# Mutations in a nanobody designed against a PqqD family protein

The target was the HPr-rel-A system PqqD family protein from Thioalkalivibrio.

Target sequence: MSVSEESLALIPLPAAHVRAWGESVVVYDQRCGETHVLQPPLIDIFQALQEGPMTPATLFEYLEQRYDATEGDLVDAMQAGLSQLRQHDLIRVSPESRDA

Starting nanobody, numbered sequentially along the chain: EVQLVESGGGVVQPGGSLRLSCAASGFTISDDIMYWYRQAAGIERELIAYIKFGGVTYYVDSVKGRFTISRDNSENTMYLQMNSLRAEDTGLYYCARSDELFGVPLRGTPPTLHWGQGTLVTVSS

Structure prediction before any mutation:
């Protein structure tokens, strides 16, 4: 059952481990020693979450202001980007709604 | 350094089959949208099919039911299986990738594609 509303948050990362590199952002994860290179739109997702946790709806509104795509294409891209960030263990997703 | 290399083109009789390959490097093919285009002599390149990062496919009407796009993530390679080939399928076949990840351009930026070199398919009767 999909969570009706999720909270998306970055893992705790020291600012020194996040570095801009051209049109990319490089993230070093000291927990595992891995380095990740993020490109748009992953950069925008990451940067939005640096301001604090948010719902997918709020994140979508942030991306919609920056990208020129149909709503459906942008939703697909956001989900793909979130999936990649989760696969790299860079974000956490928690249900905001409980049994209600 | 994104690179796309097509292969598998050749000469085939009408009604025959051919499988094209698009080997990708510099990105992970399963994380993006990949396109097949073709170009007949004297005509602009035309989109014929694409596959999205969720596995959803699209085909133009002229190839639907005859062509199948797929990918092999372990080889980072996309394929185009072409069956029931016709003379009008003759042309140079290109694979392409959006320069914008997931095919979503920033506002104010025209969308662009990165192209392979092409592989020639000739359907001769």
């Amino acid at each position: 059952m999909s969570v009706s509303e999720e909270s998306l948050a970055l893992i705790p990362l020291p600012a020194a481990h996040v570095r801009a590199w051209g049109e990319s952002v490089v993230v070093y994860d000291q927990r595992c020693g891995e380095t990740h290179v993020l490109q748009p739109p992953l950069i925008d997702i990451f940067q939005a979450l640096q301001e604090g946790p948010m719902t997918p709806a709020t994140l979508f509104e942030y991306l919609e202001q920056r990208y020129d795509a149909t709503e459906g294409d942008l939703v697909d891209a956001m989900q793909a980007g979130l999936s990649q960030l989760r696969q790299h263990d860079l974000i956490r997703v928690s249900p905001e709604s409980r049994d209600a | 350094e994104v690179q796309l290399v097509e292969s598998g083109g050749g000469v085939v009789q009408p009604g025959g089959s051919l499988r094209l390959s698009c080997a990708a490097s510099g990105f992970t093919i399963s994380d993006d949208i990949m396109y097949w285009y073709r170009q007949a002599a004297g005509i602009e390149r035309e989109l014929i099919a694409y596959i999205k990062f969720g596995g959803v496919t699209y085909y133009v009407d002229s190839v639907k039911g005859r062509f199948t796009i797929s990918r092999d993530n372990s080889e980072n390679t996309m394929y185009l299986q072409m069956n029931s080939l016709r003379a009008e399928d003759t042309g140079l076949y290109y694979c392409a990738r959006s320069d914008e990840l997931f095919g979503v351009p920033l506002r104010g930026t025209p969308p662009t594609l990165h192209w392979g070199q092409g592989t020639l398919v000739t359907v001769s009767s």

All structures and binding outcomes described here were predicted by computation rather than measured.

## Leucine in place of Phe53 and Pro105

The binder's Phe53, in CDR2, lay against target Asp76 and Ala80, while its Pro105, in CDR3, touched target Asp68 and shared a backbone hydrogen bond with it. With leucine at both positions, computed binding fell far below that of the starting design. No reliable pose emerged, and neither mutation could be blamed separately.

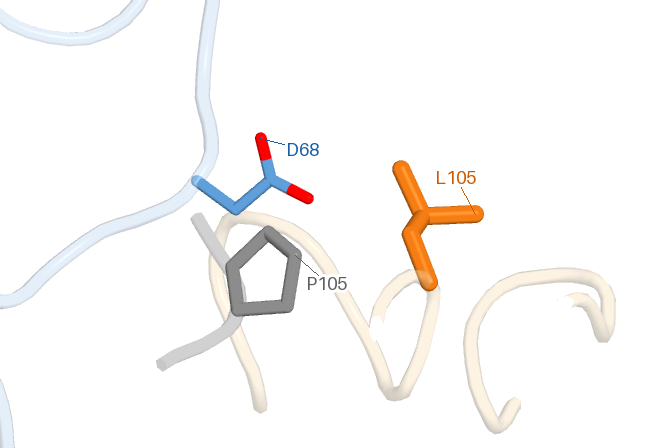
Leucine in place of Pro105, overlaid on the earlier pose, with the old side chain gray, the new one orange and target Asp68 blue. Throughout, dashed lines are the polar contacts of just the one model drawn; the discussion ignores those that don't recur across predictions.

## Leucine in place of Phe102, asparagine in place of Arg107

In CDR3, Phe102 nestled among target Pro41, Leu42, Ala77, Ala80, Gly81 and Gln84. Binder Arg107 lay along target Arg66, Tyr67 and Asp68, hydrogen-bonding to the backbone of Glu64, Arg66 and Tyr67. The double mutation was predicted to be strongly deleterious. The mutant could not be placed with confidence, perhaps because two broad contacts were disturbed together.

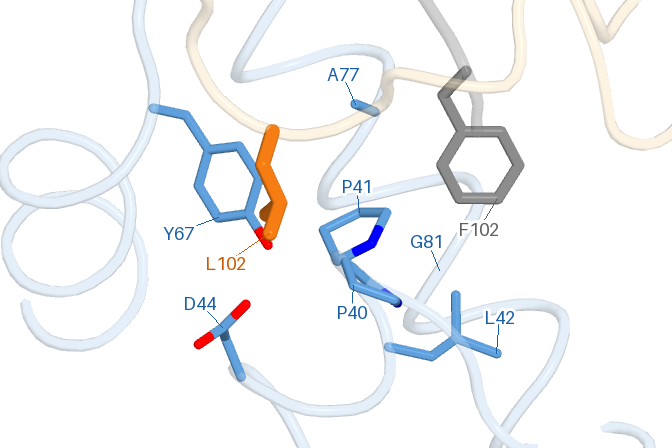
Leucine in place of Phe102, overlaid on the earlier pose near target Pro41, Leu42 and Ala77.

## Serine in place of Phe102

This mutation changed only the binder ring that lay between target Pro41 and the helix bearing Ala77. The mutant scored below the starting design. Its pose was uncertain, but serine was probably too small and polar to cover this largely nonpolar patch.

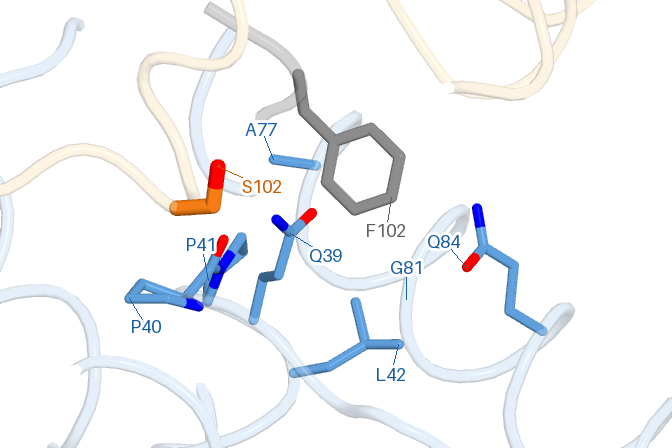
Serine in place of Phe102, overlaid on the earlier pose near target Pro41, Ala77 and Gly81.

## Valine in place of Lys52, threonine in place of Pro105

Lys52, in CDR2, formed salt bridges with target Asp73 and Asp76, and binder Pro105 met target Asp68. Computed binding went down when both were replaced, and no dependable complex was found. Either the lost charge or a more flexible CDR3 could have been responsible.

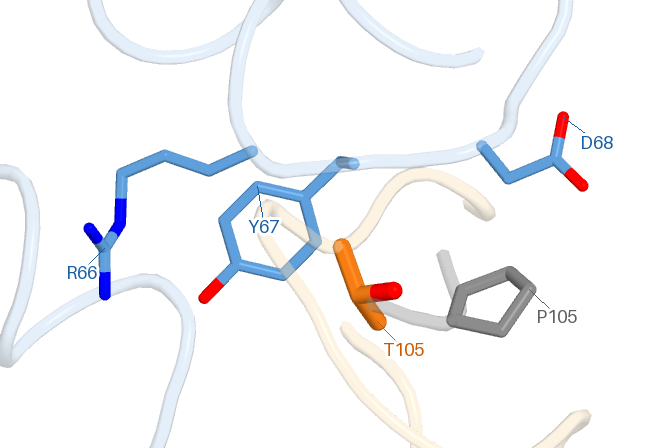
Threonine in place of Pro105, overlaid on the earlier pose near target Arg66, Tyr67 and Asp68.

## Aspartate in place of Arg107

The side chain of binder Arg107 reached the target backbone at Glu64 and Tyr67, around the end of a helix. With aspartate, the modelled interface deteriorated sharply, leaving no clear pose. Arginine can donate hydrogen bonds to backbone carbonyls, whereas a short, negative side chain would probably be repelled by them.

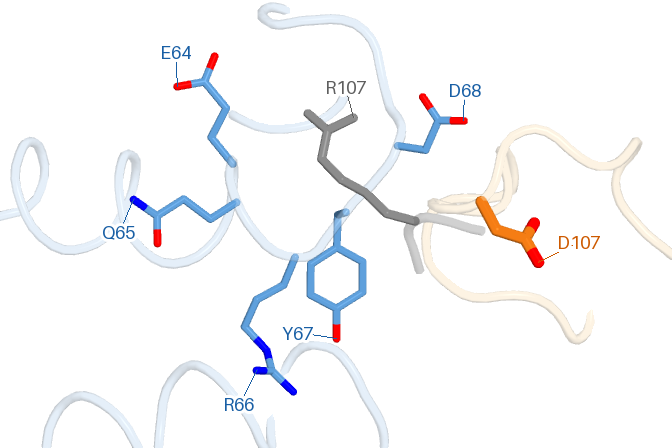
Aspartate in place of Arg107, overlaid on the earlier pose beside target Glu64 through Asp68.

## Lysine in place of Leu101, tyrosine in place of Phe102

Binder Leu101 rested on target Pro40 and Pro41, adjoining the patch covered by binder Phe102. The mutant scored far below the starting design and had no trustworthy pose. Burying a charge or a hydroxyl against a nonpolar surface may have been costly, although the two effects were not separated.

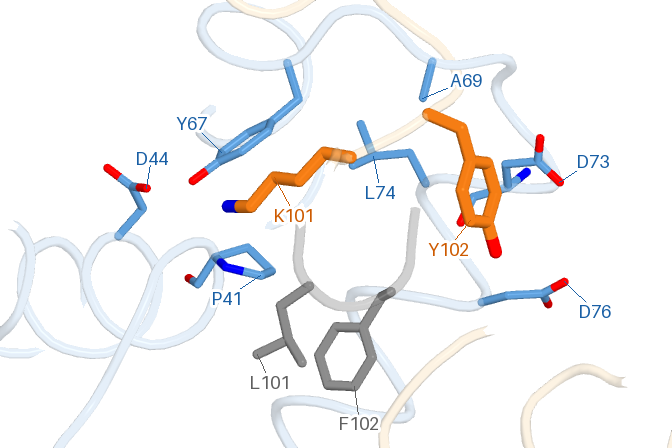
Lysine in place of Leu101 and tyrosine in place of Phe102, overlaid on the earlier pose with target Pro41, Tyr67 and Asp73.

## Isoleucine in place of Phe102, tryptophan in place of Arg107

Binder Phe102 covered the surface around target Ala77, and binder Arg107 held the backbone around target Arg66. Replacing them was predicted to be deleterious. The new contacts were unresolved, but hydrophobic bulk apparently could not stand in for this pairing of a flat ring and a charged hydrogen-bond donor.

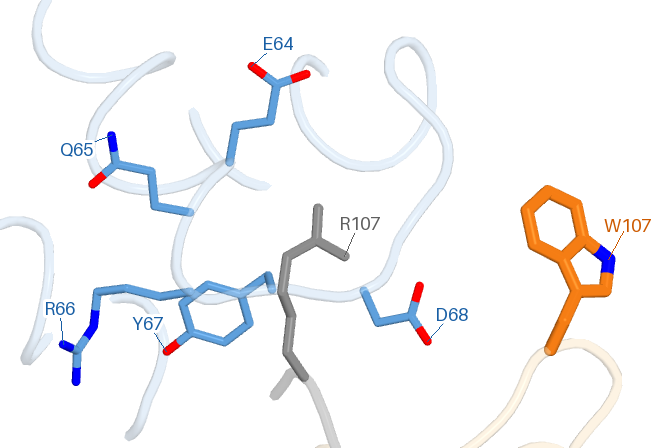
Tryptophan in place of Arg107, overlaid on the earlier pose beside target Glu64 through Asp68.

## Arginine in place of Phe102

The target partners of binder Phe102 included Pro41, Leu42, Ala77 and Ala80. Computed binding dropped steeply with arginine, and the binder's position became uncertain. These nonpolar neighbors probably offered little compensation for drawing a charged group out of water.

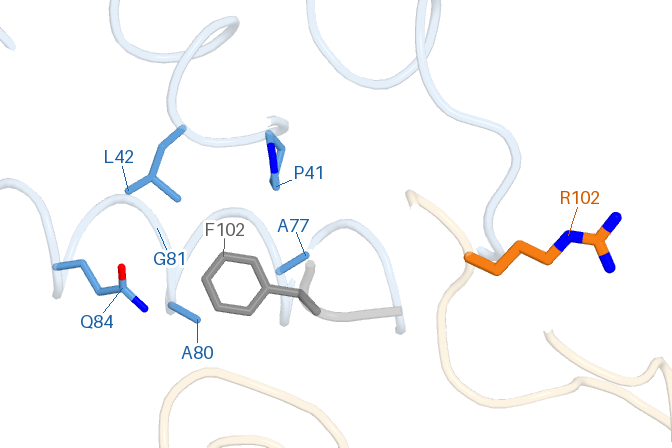
Arginine in place of Phe102, overlaid on the earlier pose near target Pro41, Leu42 and Ala80.

## Tyrosine in place of Asp31

Asp31, in CDR1, only grazed target Gln84. Tyrosine here was predicted to be strongly deleterious, and no convincing pose was obtained. So slight an original contact did not explain the loss. The starting nanobody remained the best design so far.

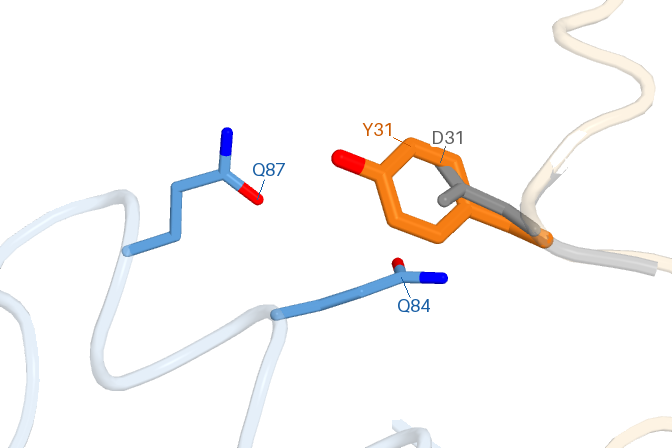
Tyrosine in place of Asp31, overlaid on the earlier pose near target Gln84 and Gln87.

## Tyrosine in place of Asp32

The next CDR1 residue, Asp32, had no consistent partner on the target. With tyrosine, the modelled interface improved greatly, and this mutant became the best design so far. Tyr32 hydrogen-bonded to target Gln39, and binder Leu101 gained contact with target Gln39 and Leu42, although binder Lys52 lost its salt bridge to target Asp76. The longer side chain probably spanned a gap that aspartate could not, and may have helped seat CDR3.

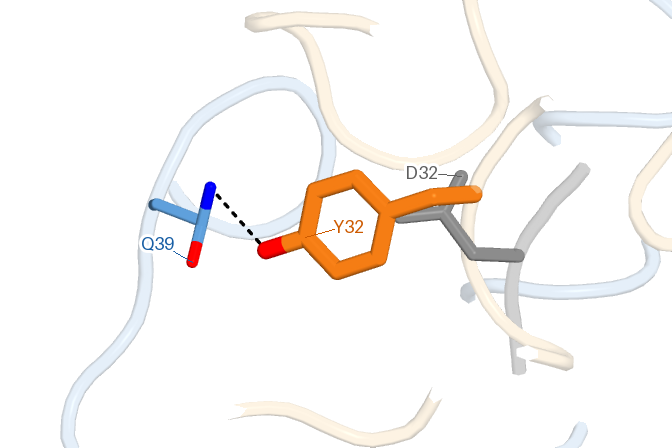
Tyrosine in place of Asp32, shown with target Gln39.

## Arginine in place of Leu106

In the Tyr32 design, Leu106 of CDR3 leaned on target Tyr67. Arginine was predicted to be neutral and was not carried forward. It kept that contact, touched target Pro40 and formed a salt bridge with target Asp44. Elsewhere, binder Val104 gained target Asp73, while binder Leu101 lost target Gln39. The gains and costs may have roughly cancelled.

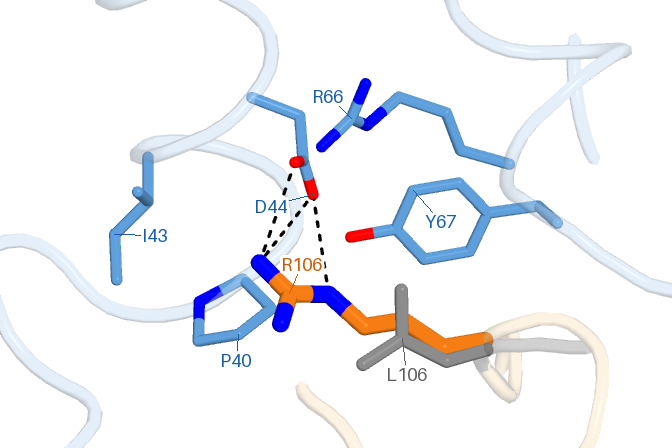
Arginine in place of Leu106, shown with target Pro40, Asp44 and Tyr67.

## Glycine in place of Leu101

Binder Leu101 now touched target Gln39, Pro41 and Leu42. The glycine mutant scored far below the best design so far and lacked a reliable pose. Removing the side chain probably sacrificed nonpolar packing and loosened the loop.

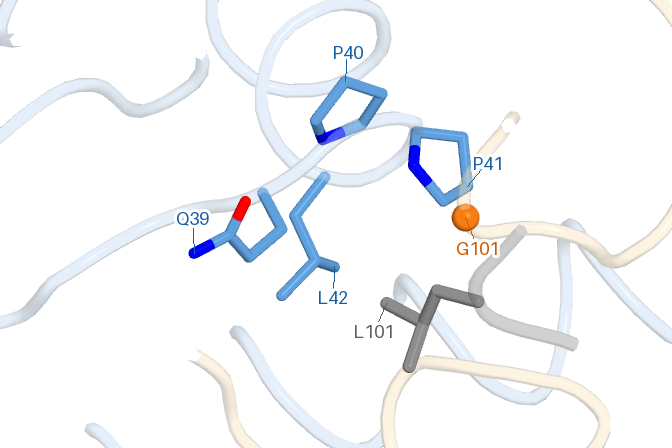
Glycine in place of Leu101, shown with target Gln39 through Leu42.

## Phenylalanine in place of Tyr32

Binder Tyr32 hydrogen-bonded to target Gln39, and phenylalanine differs from it only in lacking the hydroxyl. Computed binding went down sharply, and the complex could not be modelled with confidence. This suggested that the benefit of tyrosine depended on its hydroxyl, the ring alone being insufficient.

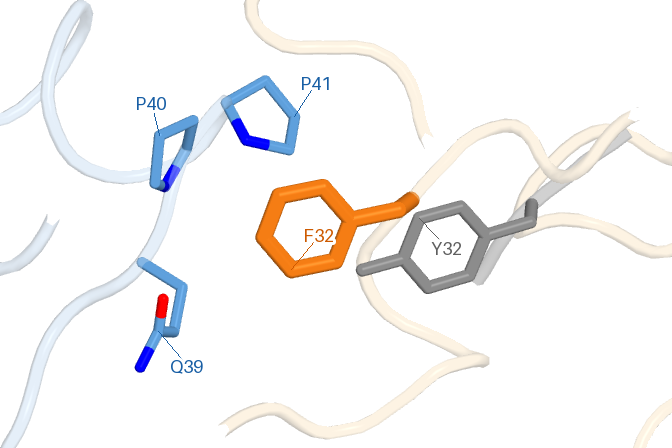
Phenylalanine in place of Tyr32, shown with target Gln39, Pro40 and Pro41.

## Glutamate in place of Tyr32, leucine in place of Phe53

Binder Tyr32 engaged target Gln39, while binder Phe53 covered target Asp76 and Ala80. Replacing both made the modelled interface deteriorate greatly. Glu32 found no lasting partner, Leu53 retained only target Asp76, and binder Leu101 lost target Gln39. Both mutated sites shed contacts, so either could have contributed.

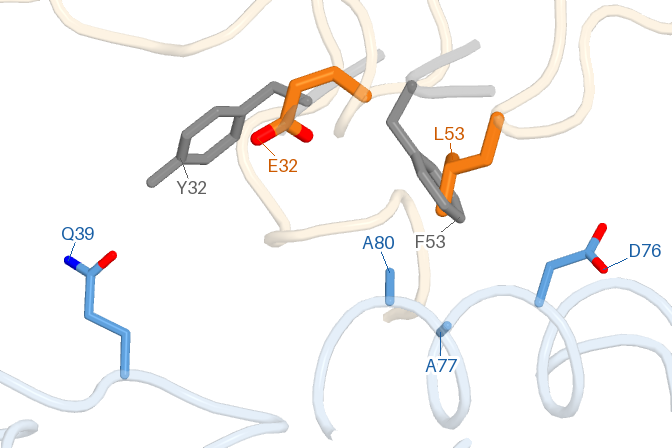
Glutamate in place of Tyr32 and leucine in place of Phe53, shown with target Gln39, Asp76 and Ala80.

## Serine in place of Phe102, alongside Tyr32

In the best design so far, Phe102 sat against target Pro41, Ala77, Ala80 and Gly81. Serine was predicted to be strongly deleterious in this background and gave no settled pose. The gain in CDR1 apparently could not make up for the missing ring.

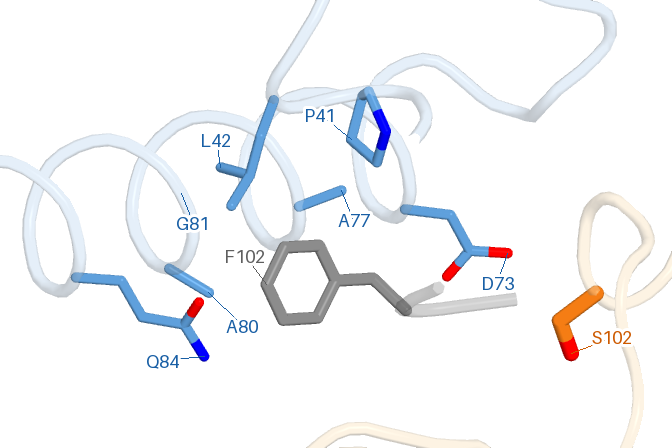
Serine in place of Phe102, overlaid on the earlier pose near target Pro41, Ala77 and Ala80.

## Tryptophan in place of Ile33, asparagine in place of Gly54

Neither Ile33 in CDR1 nor Gly54 in CDR2 touched the target consistently. Computed binding went up with the two mutations, and both were carried forward. Trp33 lay against target Asp73, Asn54 hydrogen-bonded to target Asp76, and binder Val104 gained contact with target Leu74. The larger side chains probably extended the interface along this helix, but neither could be credited alone.

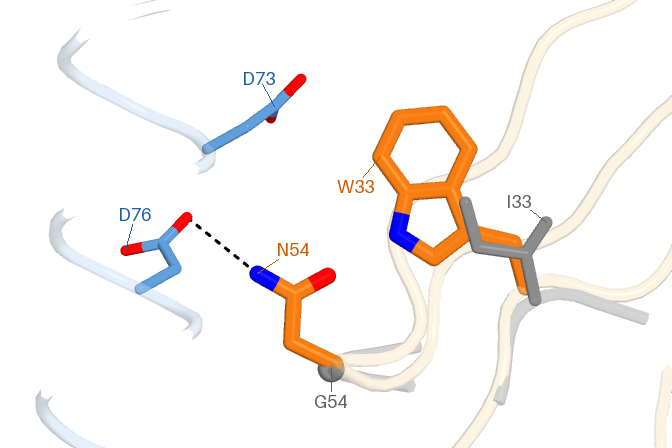
Tryptophan in place of Ile33 and asparagine in place of Gly54, shown with target Asp73 and Asp76.

## Arginine in place of Leu106, alongside Trp33 and Asn54

Binder Leu106 still rested on target Tyr67. The arginine mutant scored above the best design so far and replaced it. Arg106 again touched target Pro40 and Tyr67 and formed a salt bridge with Asp44. Contact with target Leu42 passed from binder Leu101 to Phe102, and binder Val104 lost target Leu74. The salt bridge plausibly helped, but it had also appeared in the neutral mutant, and the contacts did not clearly explain why the background mattered.

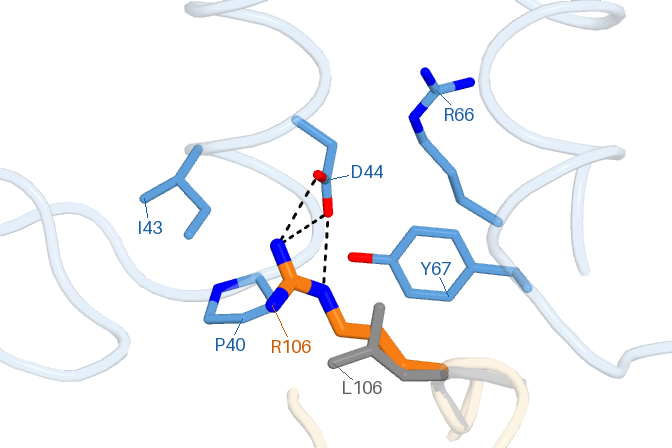
Arginine in place of Leu106, shown with target Pro40, Asp44 and Tyr67.

## Glutamate in place of Arg106

This mutation reversed the charge of the binder residue that met target Pro40, Asp44 and Tyr67. Computed binding fell steeply, and no credible pose remained. Since uncharged leucine had been tolerated, repulsion from target Asp44 was a likelier cause than loss of the salt bridge alone.

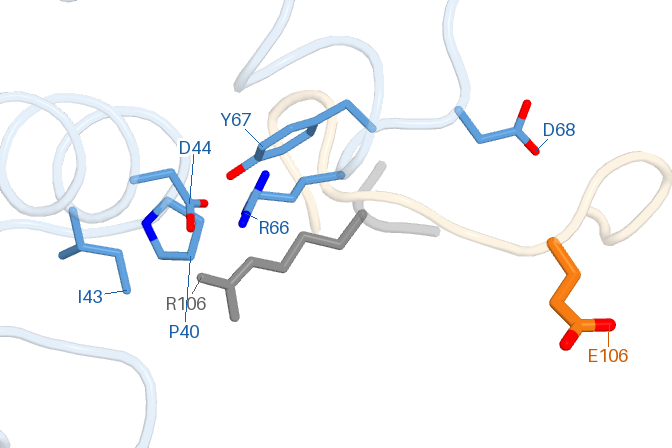
Glutamate in place of Arg106, overlaid on the earlier pose near target Pro40, Asp44 and Tyr67.

## The design with Tyr32, Trp33, Asn54 and Arg106

The best design overall carried tyrosine in place of Asp32, tryptophan in place of Ile33, asparagine in place of Gly54 and arginine in place of Leu106. Its interface was confidently modelled, and its computed binding was far above that of the start.

Final sequence: EVQLVESGGGVVQPGGSLRLSCAASGFTISDYWMYWYRQAAGIERELIAYIKFNGVTYYVDSVKGRFTISRDNSENTMYLQMNSLRAEDTGLYYCARSDELFGVPRRGTPPTLHWGQGTLVTVSS

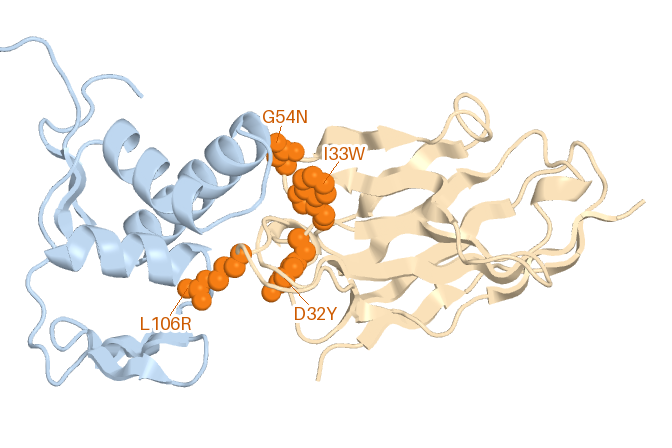
The whole final complex, with the target pale blue, the binder pale orange and side chains differing from the start as orange spheres.

## What the target wants from a binder

The predictions favored an interface centered on the binder's CDR3. Leu101 and Phe102 supplied nonpolar cover around target Pro41 and the helix bearing Ala77, while binder Val104 and Pro105 lay along target Tyr67 through Ala69. Binder position 107 suited a long, positive hydrogen-bond donor for the target backbone. At position 106, arginine facing target Asp44 was neutral or beneficial, depending on the background.

Around this core, the predictions favored tyrosine at binder position 32, although its hydrogen bond to target Gln39 was not among the final contacts. Binder Trp33 and Asn54 were favored as a pair, joining Lys52 and Phe53 against the helix carrying target Asp73 and Asp76. Binder Asp31, which finally hydrogen-bonded to target Gln84, was preferred to tyrosine.

In the binder, the predictions argued against acidic side chains at 106 or 107, serine or arginine at 102, glycine at 101, and removal of the hydroxyl from Tyr32.